The target was the divalent-cation tolerance protein CutA from Tsuneonella.

Target sequence: MSLGAPALIWTPVDTAENARNLAISIVGSGLAACANVIGPIESHFVWKGAMQRSEEYGVLIKLDARTLDAAVAMVEELHVYDVPVVIGWRADSAPPATLAFLAYGLD

Starting nanobody (VHH): EVQLVESGGGLVQAGGSLRLFCAASGFTFKARPYAWLRQAPGKRREWVALITKRGKTYYADSVKDRFTISRDNAKNTVSLQMNSLKPEDTAIYFCARAGEEGIFLWGQGTQVTVSS

The two are predicted to dock like this:
């Protein structure tokens, strides 16, 4: 049986406090090894045909790919937005020590 | 104040079954995501199962096809049916409920011991 692969989740949220709470919750759930709160960030998007700009905070979650789908679902459920952007992906490469760290929180 | 109370734990022989229950003493009836976690002696707390507010379920690889999470919204309870139990399943099992702002609420836990 092969070792797990690295994976990441990105989701922006409205405040540093909400980003912190999300990061704490997802790591505390055992679904992710760690999370970074990044911000403030400047978000640009089109909504109902008009260009929008807002200040947000990003949460970058690092985890073993074996829990990726469950973690994405949990992040969506924990999120304060009604329709959050939550994107998860498998990473292509990580050194063995990083893979062990990501997998260790699952044991 | 909202509290979660787990029950149904106990001692069971390997291969046996147990059903855990989680009752939320809450005030607003509202579908919320629930999770089960467990902590074995000397190990970190690990996620076991998740049920979303819409009822979709997810399981850790170690329990998939043996455990089933389900929810009764009318009774504000969540359960975990555990079949084909193994000694490795020995742990304190915690029910967790997602809060309004990403904060998890945890119960005190219920002990499950699976003997060889």

All structures and binding outcomes here are predictions from modeled interfaces, not measurements.

Step 1 was p.Leu50Tyr in the binder's CDR2 (numbering is sequential along each chain). Leu50 had rested against target Met74. Computed binding went down, so the starting design remained the reference, the best design so far. The variant could not be placed confidently; a bulky, hydroxyl-bearing ring may have suited the methionine less well than leucine did.

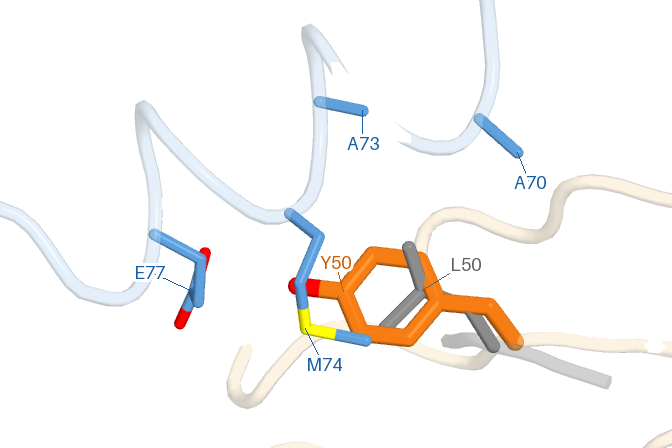
The p.Leu50Tyr mutation near target Ala70, Ala73, Met74 and Glu77, with the old side chain gray, the new one orange and target residues blue. Dashes in these pictures mark polar contacts in a single prediction; some don't hold up in repeat predictions, and the text doesn't count them.

Step 2, p.Thr52Gln, changed a CDR2 residue that lay against target Glu77. The mutation was expected to reduce affinity and was dropped. No reliable pose emerged. Glutamine can hydrogen-bond to a carboxylate, but it was perhaps too long for this spot.

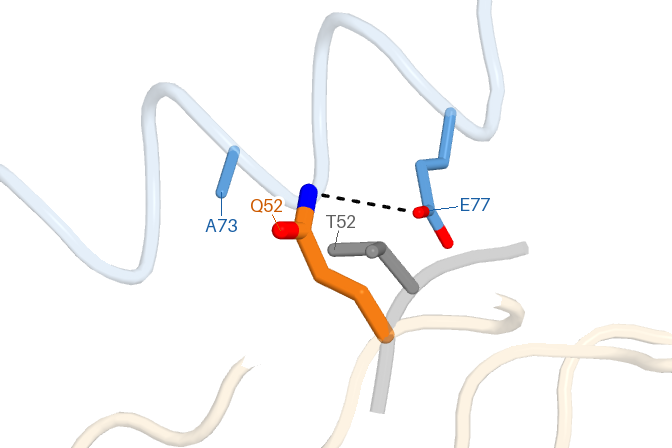
The p.Thr52Gln mutation beside target Ala73 and Glu77.

In step 3, p.Thr52Trp replaced the same neighbor of target Glu77. Down went computed binding, and threonine stayed. The placement was again uncertain. Two chemically different but larger side chains had fared worse, suggesting limited room.

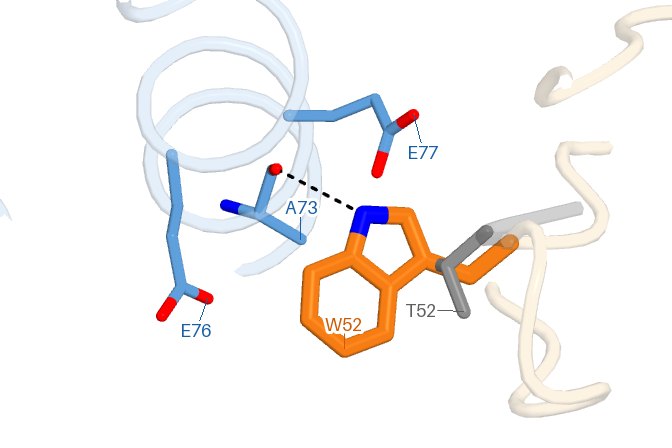
The p.Thr52Trp mutation with target Ala73, Glu76 and Glu77.

Step 4 introduced p.Gly102Asp in CDR3, where the glycine backbone had hydrogen-bonded to target Ser25. This was expected to reduce affinity, leaving the reference unchanged. The model settled on no trustworthy arrangement. Aspartate adds bulk and charge and restricts the backbone, any of which could have disturbed the loop's approach.

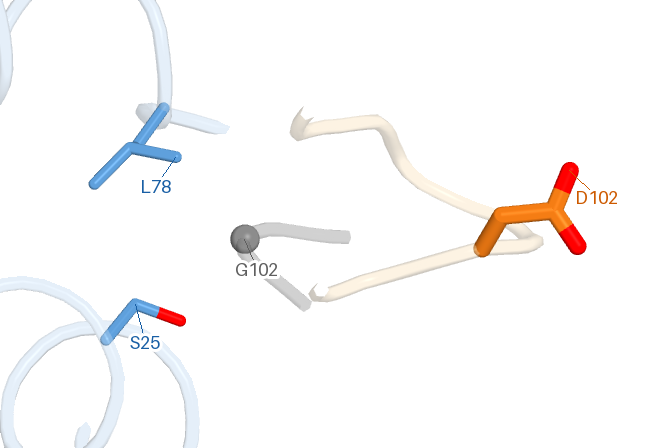
The p.Gly102Asp variant laid onto the earlier design's pose, near target Ser25 and Leu78.

Step 5, p.Phe104Tyr, altered a CDR3 ring that touched target Ser29 and Met74. Computed binding fell, and the mutation was discarded. Its contacts could not be read with confidence. The only addition was a hydroxyl, which may have been costly to bury without a partner.

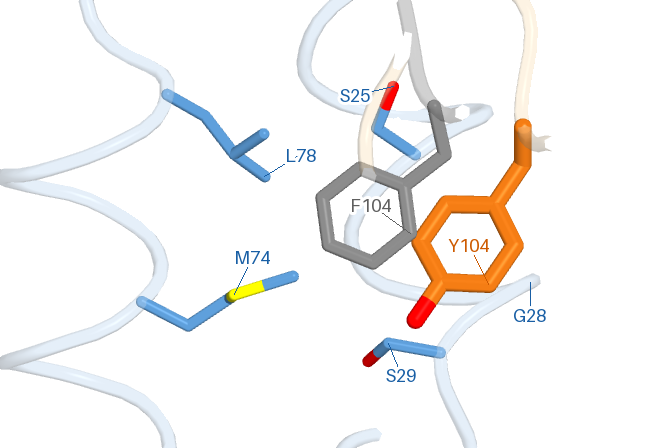
The p.Phe104Tyr mutation among target Ser25, Gly28, Ser29, Met74 and Leu78.

Step 6 made p.Ile103Thr at a CDR3 position with no consistent target contact. It was expected to enhance affinity, and the variant became the reference. Thr103 only grazed target Ser25, too little to explain the gain. Possibly a smaller, polar side chain suited the loop better than an unengaged hydrophobic one.

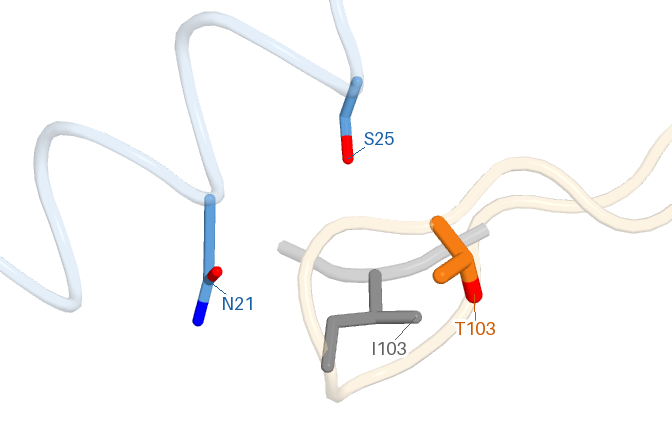
The p.Ile103Thr mutation near target Asn21 and Ser25.

In step 7, p.Glu101Leu replaced a CDR3 glutamate that brushed target Asn21. Computed binding held roughly level, so Glu101 was retained. Leucine made the same faint contact, suggesting that the charge mattered little here.

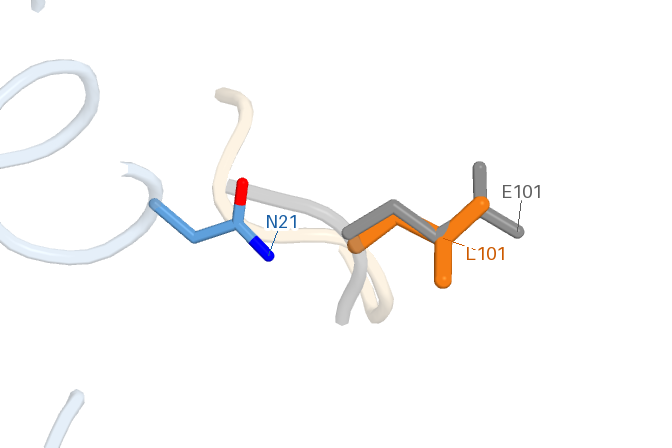
The p.Glu101Leu mutation beside target Asn21.

Step 8 was p.Tyr58Ser, in CDR2, where tyrosine had lain across target Asp69, Ala70 and Ala73. Computed binding went down sharply, and the reference stood. No dependable pose was found. Alanines leave a shallow helix surface that a flat ring can cover, and serine probably kept a hydroxyl while giving up that coverage.

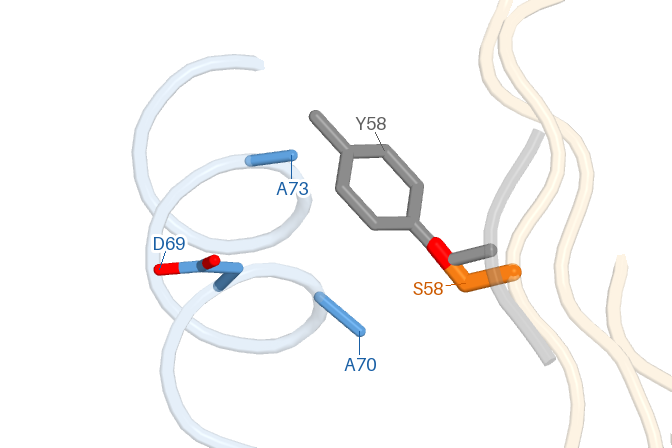
The p.Tyr58Ser mutation facing target Asp69, Ala70 and Ala73.

Step 9, p.Phe104Trp, returned to the binder ring that touched target Ser29 and Met74. Expected affinity was about the same, and phenylalanine stayed. Trp104 kept both contacts, reached target Gly28 and hydrogen-bonded to the Ser25 backbone, while binder Gly102 lost its bond to Ser25. These changes may have canceled out. Since a larger ring was tolerated, size alone was unlikely to explain the tyrosine result.

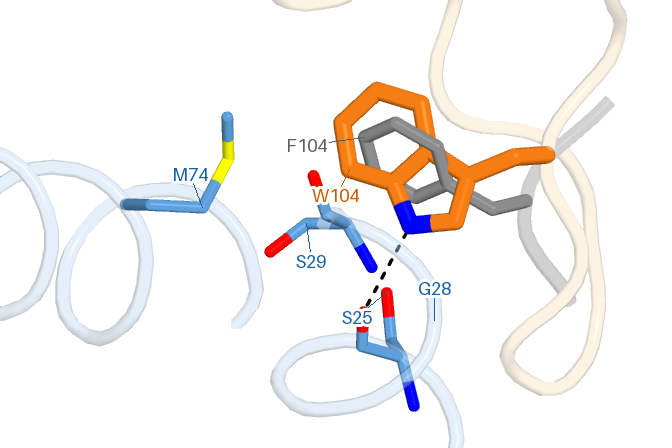
The p.Phe104Trp mutation with target Ser25, Gly28, Ser29 and Met74.

With p.Phe104Asn, step 10 changed that same partner of target Ser29 and Met74. The mutation was expected to reduce affinity greatly and was not kept. The binder's position became uncertain. A small polar amide probably could not replace the nonpolar surface of a ring.

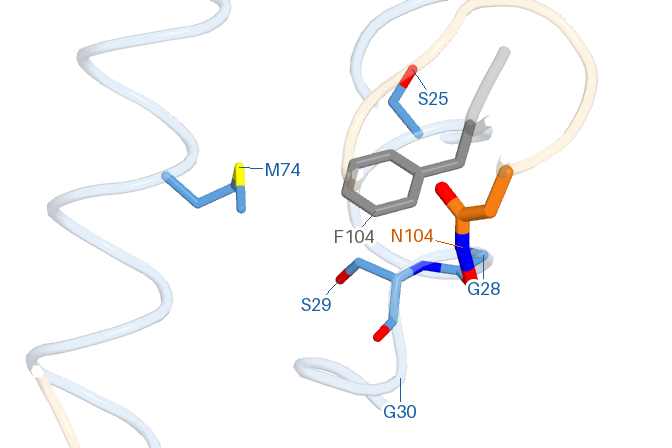
The p.Phe104Asn mutation near target Ser25, Gly28, Ser29, Gly30 and Met74.

Step 11 applied p.Tyr58Gln to the binder tyrosine covering target Asp69, Ala70 and Ala73. A large drop in computed binding followed, and tyrosine remained. There was no credible pose to inspect. Glutamine reaches farther than serine yet also fared badly, which pointed to the ring's broad face as the useful feature.

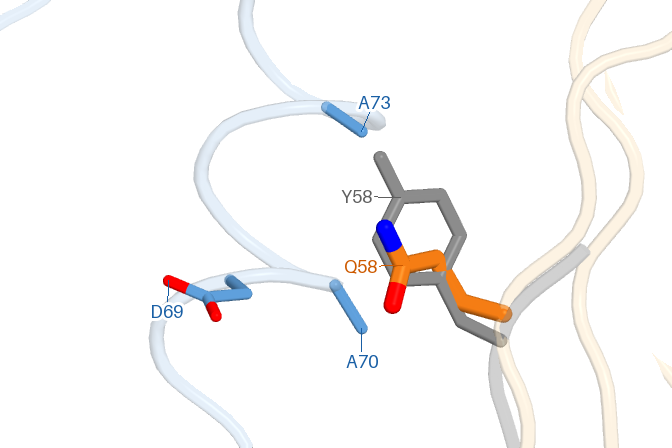
The p.Tyr58Gln mutation against target Asp69, Ala70 and Ala73.

Step 12, p.Glu101Tyr, revisited the binder glutamate at the fringe of target Asn21. Computed binding scarcely moved, so the reference did not change. Tyr101 only skimmed Asn21, although binder Phe104 picked up a contact with target Leu78. Acidic, aliphatic and aromatic residues had performed alike at position 101, implying that its side chain contributed little.

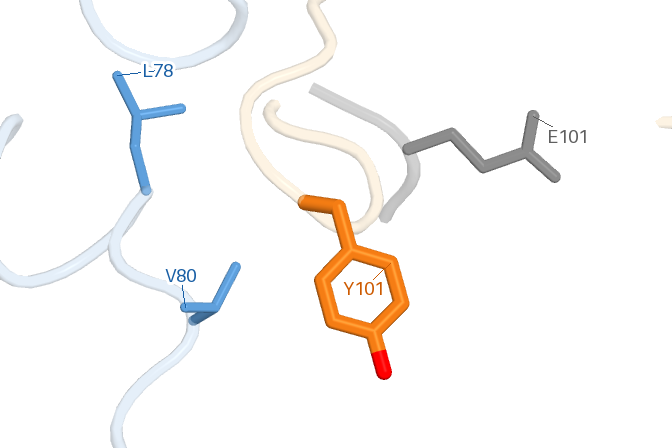
The p.Glu101Tyr mutation, with the old binder laid onto the new pose and target Leu78 and Val80 drawn.

Step 13 introduced p.Ala98Gly in CDR3, where alanine had made only marginal contact with target Leu78. Computed binding went up, and this mutation joined p.Ile103Thr in the reference. Gly98 was just as marginal, so direct contacts did not account for the result. Removing the methyl group may have let the loop settle more comfortably.

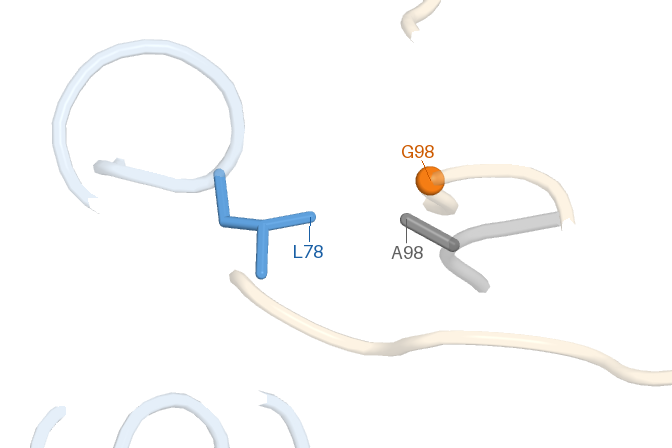
The p.Ala98Gly mutation near target Leu78.

Step 14 was p.Phe104Leu. In the current reference, binder Phe104 touched target Ser25, Ser29 and Met74, and its backbone hydrogen-bonded to Ser25. The mutation was expected to enhance affinity greatly and was carried forward. Leu104 kept the backbone bond and both serine contacts but no longer reached Met74, and binder Arg44 lost a hydrogen bond to the backbone of target Tyr104. These losses did not explain the gain. A compact, branched hydrophobe may simply have fitted against the helix better than a rigid ring.

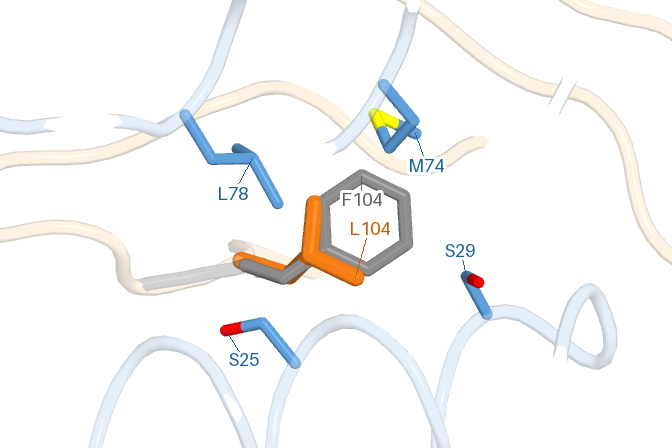
The p.Phe104Leu mutation among target Ser25, Ser29, Met74 and Leu78.

In step 15, p.Leu104Gly changed the binder leucine that sat against target Ser25 and Ser29 and bonded to Ser25 through its backbone. Computed binding fell steeply, and leucine was kept. Modeling gave no secure pose. Glycine could in principle make the same backbone bond, so the position likely also needed a nonpolar side chain to fill space and steady the loop.

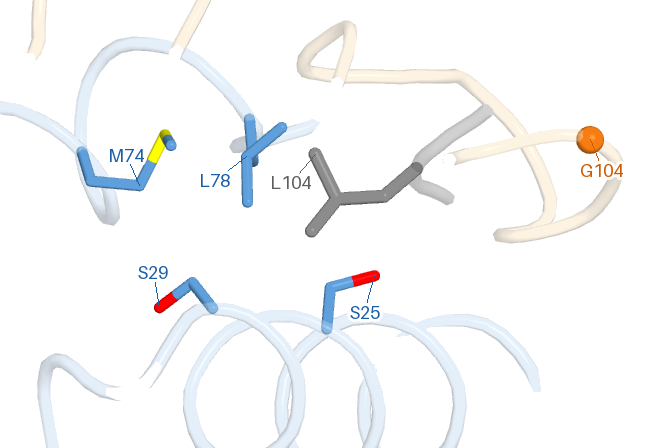
The p.Leu104Gly variant laid onto the earlier design's pose, with target Ser25, Ser29, Met74 and Leu78.

Step 16, p.Pro33Asn, changed a CDR1 proline that contacted target Met74 and Glu77. It was expected to reduce affinity and was set aside. Asn33 hydrogen-bonded to the backbone of target Ala73, still touched Glu77 and bonded to it through its own backbone, but lost Met74. Binder Arg32 gained packing and a salt bridge with Glu77, and binder Arg45 bonded to the target's Gly28 backbone. Meanwhile, binder Trp47, Leu50 and Thr52 lost contact with target Gly30, Ala70 and Glu77, respectively. The new polar bonds apparently did not repay the lost packing and proline's rigidity.

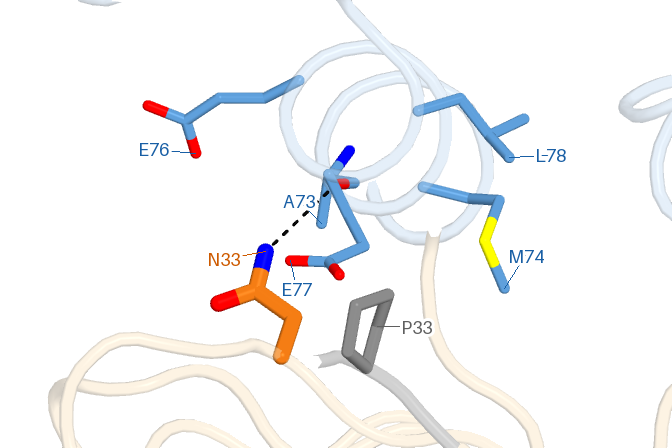
The p.Pro33Asn mutation with target Ala73, Met74, Glu76, Glu77 and Leu78.

The best design overall was the reference from step 14, carrying p.Ala98Gly+p.Ile103Thr+p.Phe104Leu. Its computed binding was far above that of the starting nanobody, and its interface was modeled with confidence.

Final sequence: EVQLVESGGGLVQAGGSLRLFCAASGFTFKARPYAWLRQAPGKRREWVALITKRGKTYYADSVKDRFTISRDNAKNTVSLQMNSLKPEDTAIYFCARGGEEGTLLWGQGTQVTVSS

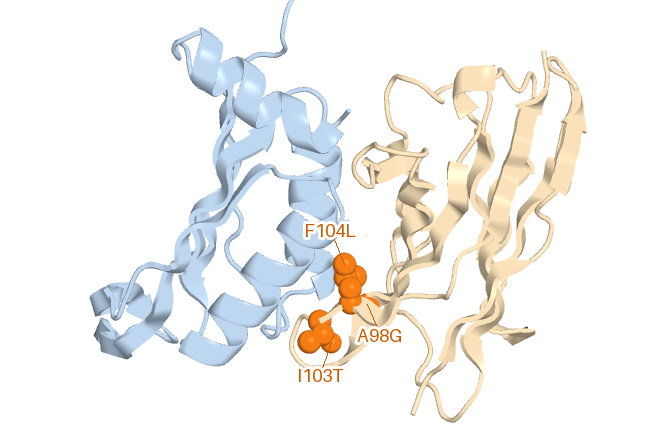
The whole final complex, with the target pale blue, the binder pale orange and the side chains that differ from the start as orange spheres.

Against this target, the predictions favored close packing on two helical patches. On the patch from target Asp69 to Glu77, they favored an aromatic ring at binder position 58 over Asp69, Ala70 and Ala73, the nonpolar Leu50 and Pro33 against Met74, and a small Thr52 beside Glu77, which also bonded to the backbone of binder Lys53.

On the patch from target Asn21 to Ser29, they favored a midsized aliphatic side chain, leucine, at binder position 104, along with glycine at 98 and 102 and threonine at 103. The backbones of binder residues 102 and 104 bonded to Ser25, and that of 101 to Asn21, with little preference among the side chains tried at 101. Framework residues, never varied, completed the interface: binder Trp47 met target Gly30, Leu31, Thr67 and Ala70, while binder Leu37, Arg44 and Trp106 met target Ser29, Tyr104 and Gly28, respectively.

The predictions disfavored larger residues at binder positions 50 and 52, aspartate at 102, serine or glutamine at 58, and tyrosine, asparagine or glycine at 104. They also disfavored trading the packing around Pro33 for extra polar bonds.